Mutating a minibinder against an archaeal bis(5'-nucleosyl)-tetraphosphatase

The target is an archaeal asymmetrical bis(5'-nucleosyl)-tetraphosphatase, with this sequence: MLEERSAGTVIYRQSPQGKLYLLLNYPSGHWDFVKGNIEKGETFKQTVLREIREETGIEDITFVDGFEDKVEYHYQRDGQVIHKEVIFFLANTKTSKVVLSHEHRDYTWLNFNDALEKLTYKTAQNIFKKIKDL

The starting binder is: SIEEEFVKAKKELAPLVDKIDAEQGQKNDDLKALIGDGKATMDEIHNAVGPLLFEVTQSDASPAMKKALVDFLISYSKLNKADKAAKNQ

Predicted complex (target, then binder):
Amino acid sequence: MLEERSAGTVIYRQSPQGKLYLLLNYPSGHWDFVKGNIEKGETFKQTVLREIREETGIEDITFVDGFEDKVEYHYQRDGQVIHKEVIFFLANTKTSKVVLSHEHRDYTWLNFNDALEKLTYKTAQNIFKKIKDL
Amino acid sequence: SIEEEFVKAKKELAPLVDKIDAEQGQKNDDLKALIGDGKATMDEIHNAVGPLLFEVTQSDASPAMKKALVDFLISYSKLNKADKAAKNQ
Repeated sequence: MLEERSAGTVIYRQSPQGKLYLLLNYPSGHWDFVKGNIEKGETFKQTVLREIREETGIEDITFVDGFEDKVEYHYQRDGQVIHKEVIFFLANTKTSKVVLSHEHRDYTWLNFNDALEKLTYKTAQNIFKKIKDL
Repeated sequence: SIEEEFVKAKKELAPLVDKIDAEQGQKNDDLKALIGDGKATMDEIHNAVGPLLFEVTQSDASPAMKKALVDFLISYSKLNKADKAAKNQ
């Protein structure tokens, strides 16, 4: 069984309508938070900052202290079972403009309830529910 | 033999899929039909179960159900690989 580790973050910004949360549309068509594979020598937060810049162009990230959550699941690739772990943080930005990499299909800023509904996977929804009162 | 192990694997997989459907409220009717099809290849079943692994393990399924499916697919993937190697000799 192969092991795979990634790091990601929920990103929000303040708006006149309240907090808005960033979702990305991945090539498969699913909606999720920013995440990516951890590269050799990176801390989790270094991975997250690199992935945010590469995928969205956002550079003014401030992490919210005390939020860290882990999800895990399994999937199959090339006839092999892969065990995946993703560490998630919570961060804010003052940037509203997103410059997508060519790999992502779309992005959106949504309030909490709309973002929760738009997330494709249960694991992402379960993480997101934990930040409702933060 | 590989064929005997394949028959045993199908007998193990069928009740596991039934249990997943009952506990998760899923309808894996196409997979159940494939498992029961006397002409389905080991590789066809392997490819059909793969999406179920992700769907179940990313869900709120019990740890016991997740482990059962993971353990099955680890074993089944080895068997399928051995079958492909034997057919290429």

All structures and binding changes here are computer predictions, not laboratory measurements.

Would Leu53 to Met with Asp60 to Leu strengthen the binder's predicted grip? Binder Leu53, in helix 3, rests against target His74, Tyr75 and Val81, while Asp60, in a loop, meets target Lys122 and hydrogen-bonds to Asn126.

Prediction: No, it weakens the grip greatly, and the starting design remains the current lead. The mutant cannot be placed reliably. A poorer fit at 53 or lost polarity at 60 could be responsible.

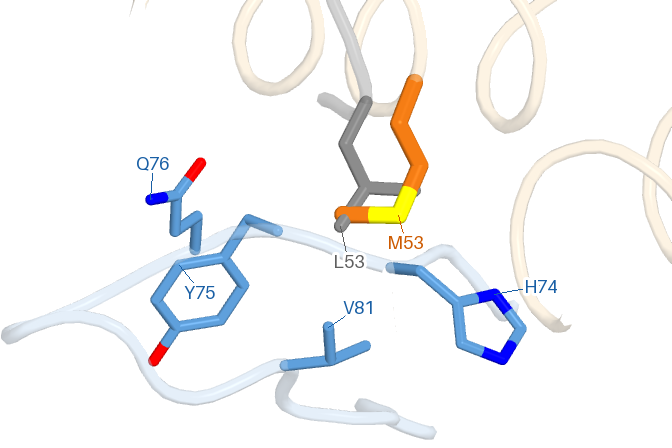
Leu53 to Met beside target His74, Tyr75 and Val81, with the old side chain gray, the new one orange and target residues blue. Dashes in these pictures mark polar contacts in a single prediction; the description keeps to bonds found in a majority of the models.

Which better describes the Pro51 to Lys mutant, a stronger predicted binder than the current lead or a weaker one? Binder Pro51, in helix 3, has no consistent target contact.

Prediction: A much stronger one, and it becomes the current lead. Lys51 makes no lasting contact either, but binder Gln58 gains a hydrogen bond to target Thr123 and a backbone pairing with Lys122, while binder Phe54 loses its backbone bond to target His74. Proline disrupts helices, so removing it probably lets this one sit better.

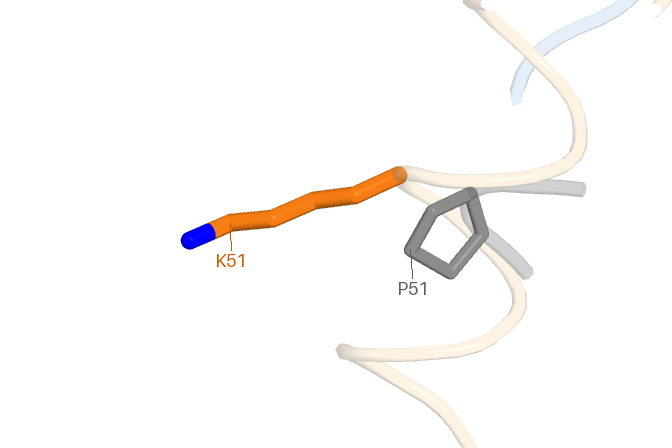
Pro51 to Lys, with no target residue near enough to draw.

Is the Gln58 to Ile mutant expected to bind less well than the current lead? Binder Gln58, in helix 3, lies against target Tyr73 and Tyr121 and hydrogen-bonds to Lys122 and Thr123.

Prediction: Yes, far less well. Ile58 keeps both tyrosines but bonds to Thr123 only through its backbone, and the Lys122 pairing disappears. The site seems to prefer a longer side chain with a polar tip.

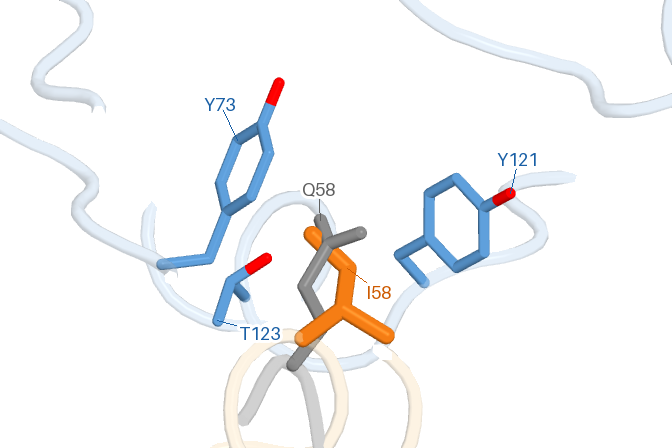
Ile replacing Gln58 near target Tyr73, Tyr121 and Thr123.

Does Leu53 to Phe with Ser77 to Phe reduce the predicted affinity? Binder Leu53 now contacts target His74 and Tyr75, and binder Ser77, in helix 4, hydrogen-bonds to the backbone of target Gly79.

Prediction: Yes, affinity seems to fall sharply, and no dependable complex emerges. Either new ring may be too bulky for its place.

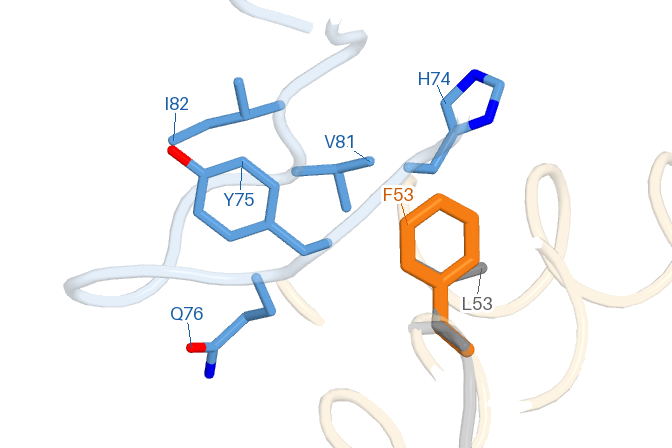
Leu53 to Phe, overlaid on the earlier pose, near target His74, Tyr75 and Val81.

Which way does predicted affinity move with Gly50 to Thr? Binder Gly50, in helix 3, just grazes target Gln76.

Prediction: Steeply downward. The binder no longer finds a clear position. Glycine probably lets the helix approach closely, leaving no room for a branched side chain.

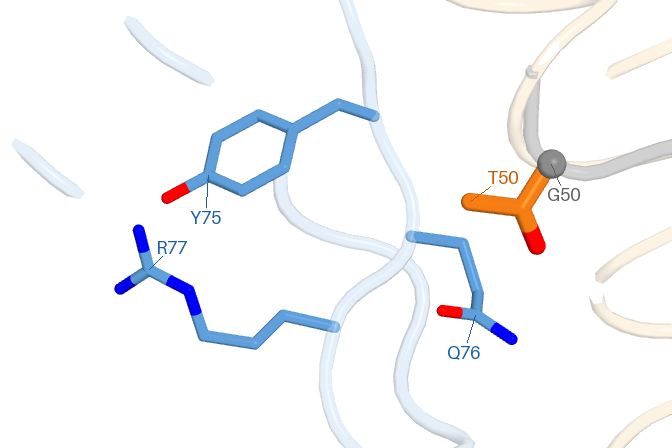
Gly50 to Thr, overlaid on the earlier pose, near target Tyr75, Gln76 and Arg77.

Would Gln58 to Lys with Val70 to Thr tighten the modelled grip? Binder Gln58 spans target Tyr73 and Tyr121 to Thr123, and binder Val70, in helix 4, leans on target His74.

Prediction: No, it loosens the grip greatly, leaving the binding arrangement uncertain. Lysine may not reproduce glutamine's hydrogen bonding, or threonine may make a greasy contact too polar.

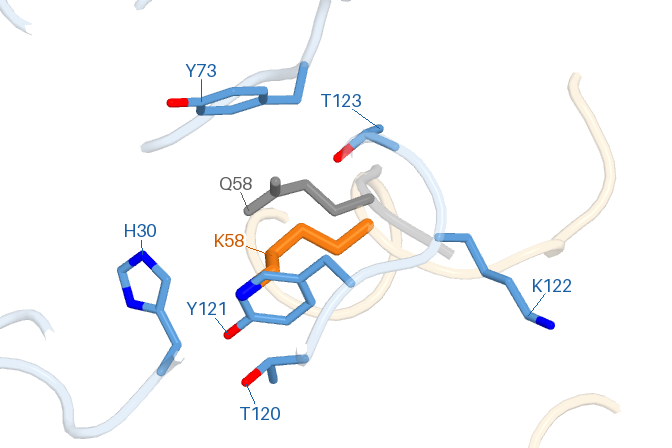
Gln58 to Lys, overlaid on the earlier pose, near target Tyr73, Tyr121, Lys122 and Thr123.

With His46 to Asn and Met65 to Ile, is the predicted binder stronger or weaker than the current lead? Binder His46, in helix 3, hydrogen-bonds to target Gln76 and touches Gly79. Binder Met65, in helix 4, has no regular target contact.

Prediction: Stronger, and both mutations pass into the new current lead. Asn46 keeps only the Gln76 hydrogen bond, and Ile65 stays off the interface. These contacts do not explain the gain, and neither mutation can be credited alone.

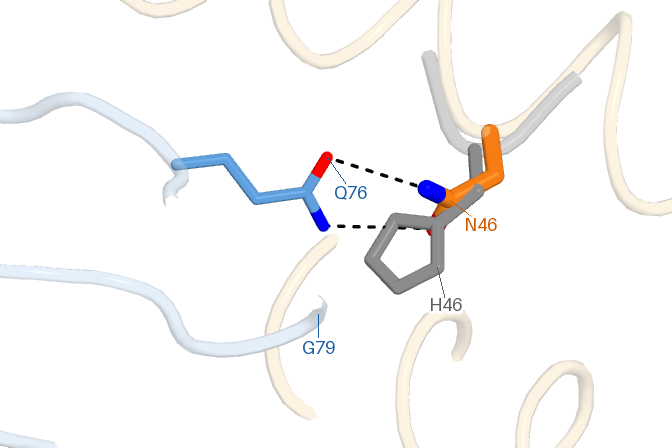
His46 to Asn beside target Gln76 and Gly79.

Is the mutant with Asp60 to His and Leu73 to Phe expected to bind less well? Binder Asp60 forms a salt bridge with target Lys122, and binder Leu73, in helix 4, sits against target Gln76 and Val81.

Prediction: Yes, much less well. Phe73 keeps leucine's partners, but His60 exchanges the salt bridge for a hydrogen bond to target Asn126, and binder Gln58 loses target Tyr73 and its Lys122 pairing. The missing charge is a plausible cause, though the larger ring may contribute.

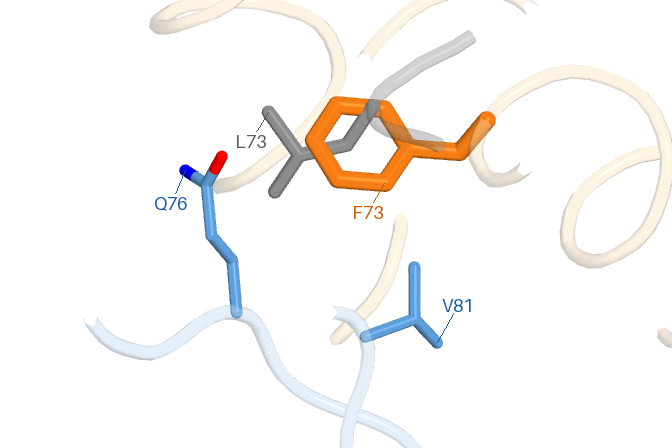
Leu73 to Phe beside target Gln76 and Val81.

Does Leu53 to Glu lower the computed affinity? Binder Leu53 covers target His74 and Tyr75.

Prediction: Yes, affinity seems to drop heavily, with no convincing placement. Burying a charge against these rings is probably costly.

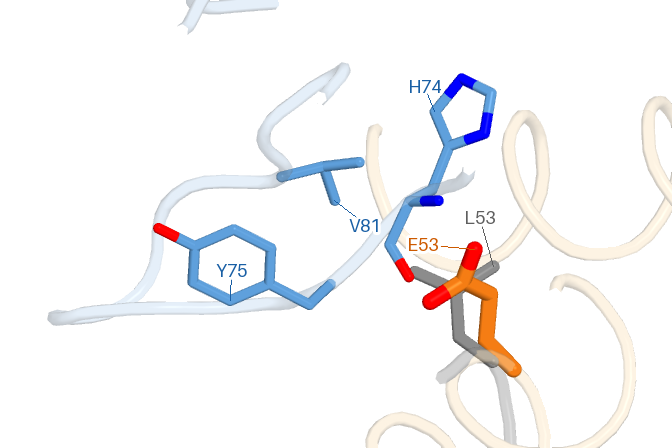
Leu53 to Glu, overlaid on the earlier pose, near target His74, Tyr75 and Val81.

In which direction does Gln58 to Arg move predicted affinity? Binder Gln58 touches target Tyr73 and Tyr121 and bonds to Lys122 and Thr123.

Prediction: Neither; it stays about level, and the current lead keeps Gln58. Arg58 retains the tyrosine contacts and hydrogen bonds and adds a salt bridge to target Asp32. Its length and polar tip apparently substitute for glutamine's, but the extra bridge brings no evident gain.

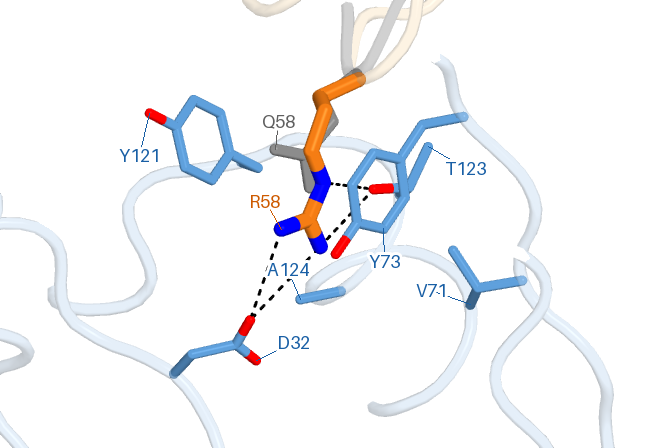
Gln58 to Arg among target Asp32, Tyr73, Tyr121 and Thr123.

Would Glu55 to Ala strengthen predicted binding? Binder Glu55, in helix 3, lies alongside target Tyr121.

Prediction: No, binding stays roughly where it is, and the mutation is not kept. Ala55 only brushes Tyr121, suggesting that this contact contributes little.

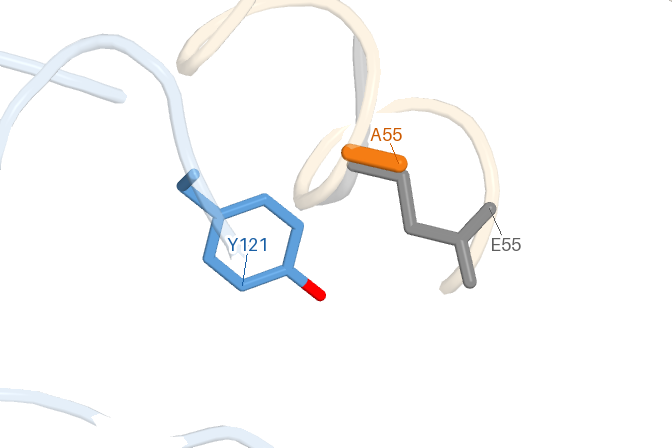
Glu55 to Ala next to target Tyr121.

Does Phe54 to Trp with Ser77 to Met make a stronger or a weaker predicted binder? Binder Phe54, in helix 3, nestles among target His30, Tyr73, Tyr75 and Tyr121. Binder Ser77 now only skims target Gln76 and Gly79.

Prediction: A weaker one. Trp54 loses His30 but hydrogen-bonds to Tyr121, and Met77 reaches target Gln76, Gly79 and Gln80. Binder Gln58, however, lets go of target Thr123, so added bulk may be shifting the helix.

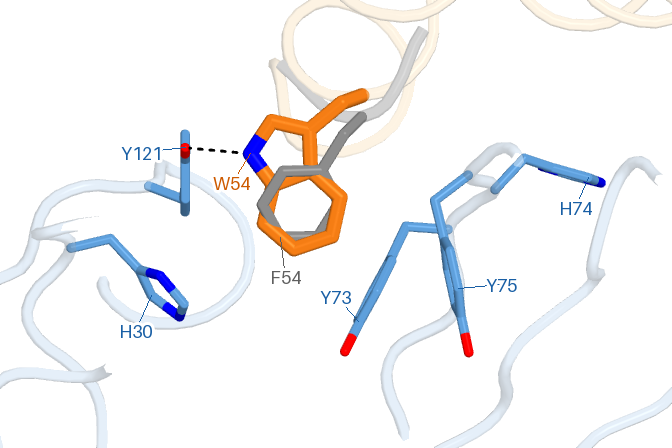
Phe54 to Trp among target His30, Tyr73, Tyr75 and Tyr121.

Is the mutant with Asn46 to Gln and Ile74 to Met expected to bind less well? Binder Asn46 hydrogen-bonds to target Gln76, and binder Ile74, in helix 4, contacts target Met1 and Val81.

Prediction: No, about as well, and the current lead stands. Gln46 engages Gln76 more extensively, and Met74 keeps isoleucine's partners. Each preserves the original chemistry, which may be why the pair is tolerated.

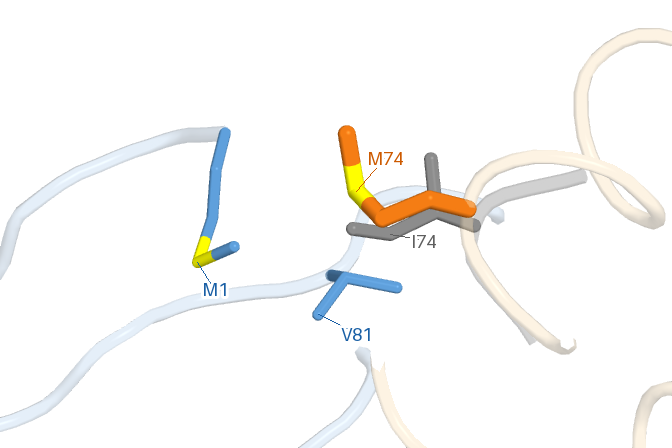
Ile74 to Met beside target Met1 and Val81.

Does Phe54 to Asp with Ser59 to Thr reduce modelled affinity? Binder Phe54 fills the target's aromatic cluster, while Ser59, in the binder's loop, lightly touches target Lys122.

Prediction: Yes, affinity seems to decrease greatly. Asp54 abandons the rings for a hydrogen bond to the backbone of target Gln76, while Thr59 still only grazes Lys122. Losing the aromatic contact is the likelier cause, though not isolated here.

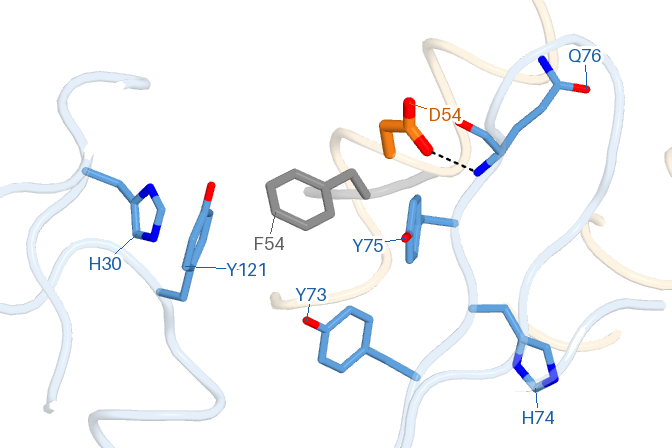
Phe54 to Asp near target Tyr73, Tyr75, Gln76 and Tyr121.

Where does predicted affinity go with Ser59 to Gln? Binder Ser59 makes only glancing contact with target Lys122.

Prediction: Far downward. Gln59 hydrogen-bonds to the Lys122 backbone, but binder Leu53 slips off target Tyr75, and binder Gln58 no longer nestles against Thr123. The longer side chain may win its bond by displacing its neighbors.

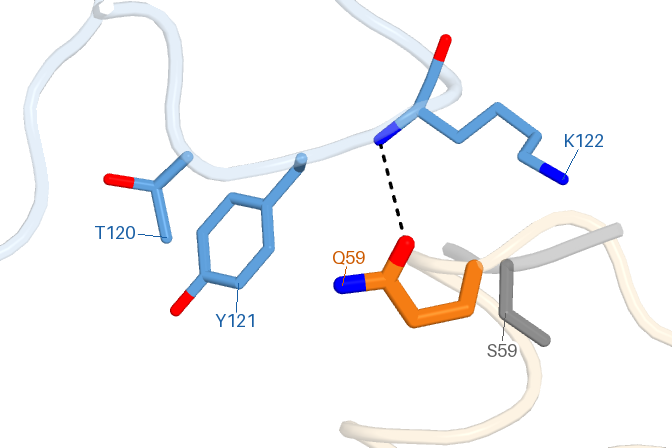
Ser59 to Gln near target Thr120, Tyr121 and Lys122.

Would Phe54 to Trp on its own improve the predicted grip? Binder Phe54 touches target His30, Tyr73, Tyr75 and Tyr121.

Prediction: No, it weakens the grip greatly. Trp54 keeps the tyrosines but loses His30, and binder Gln58 draws away from target Tyr73 and Thr123. Tryptophan seems too large here, and Met77 may have softened the loss in the earlier pairing.

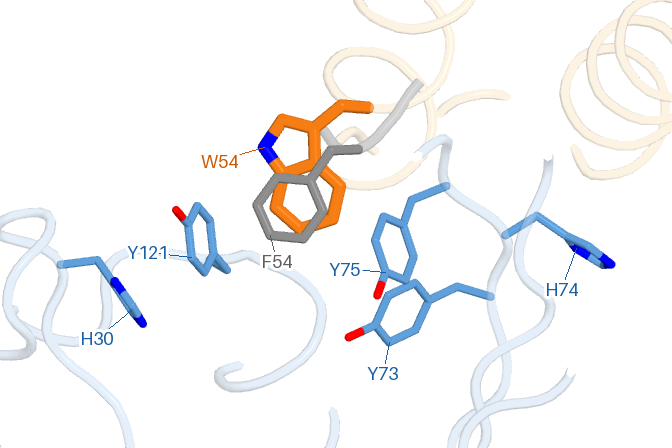
Trp in place of Phe54 beside target His30, Tyr73, Tyr75 and Tyr121.

Do Thr57 to Tyr and Leu73 to Arg give a stronger or a weaker predicted binder? Binder Thr57, in helix 3, rests on target Tyr73 and His74 and hydrogen-bonds to the latter's backbone. Binder Leu73 contacts target Gln76 and Val81.

Prediction: A much weaker one, with no trustworthy docked position. Tyrosine may crowd the target strand and break that bond, or arginine may suit the greasy Val81 contact poorly.

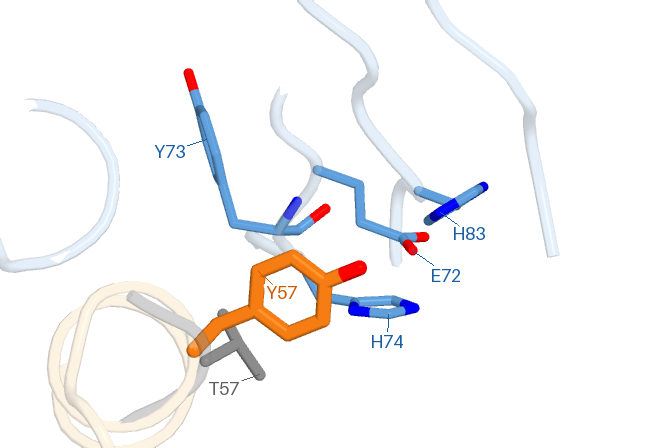
Thr57 to Tyr, overlaid on the earlier pose, near target Glu72, Tyr73 and His74.

The best design overall carries Pro51 to Lys, His46 to Asn and Met65 to Ile. It is predicted to bind far better than the start, with a confidently modelled interface: SIEEEFVKAKKELAPLVDKIDAEQGQKNDDLKALIGDGKATMDEINNAVGKLLFEVTQSDASPAIKKALVDFLISYSKLNKADKAAKNQ

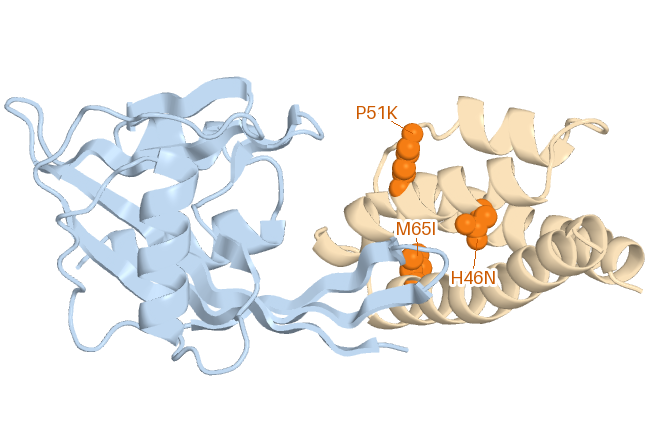
The final complex, with the target pale blue, the binder pale orange and the changed side chains as orange spheres.

The predictions favor an unbroken helix 3 lying against the target's Tyr73 to Gln76 strand. On the binder, they favor Gly50 for close approach, Leu53 against target His74 and Tyr75, Phe54 among the target's aromatic rings, and Thr57 bonding to the His74 backbone. Binder position 58 suits Gln or Arg, reaching target Thr123, followed by a small residue at 59 and probably an acid at 60 facing target Lys122.

Binder position 46 suits a polar group that bonds to target Gln76, while nonpolar side chains at binder 70, 73 and 74 cover target His74, Val81 and Met1, though none of these was changed alone. The predictions discourage proline at binder 51, charge at 53, extra bulk at 50, 54 or 59, and isoleucine at 58. An added hydrogen bond or salt bridge does not by itself improve predicted binding.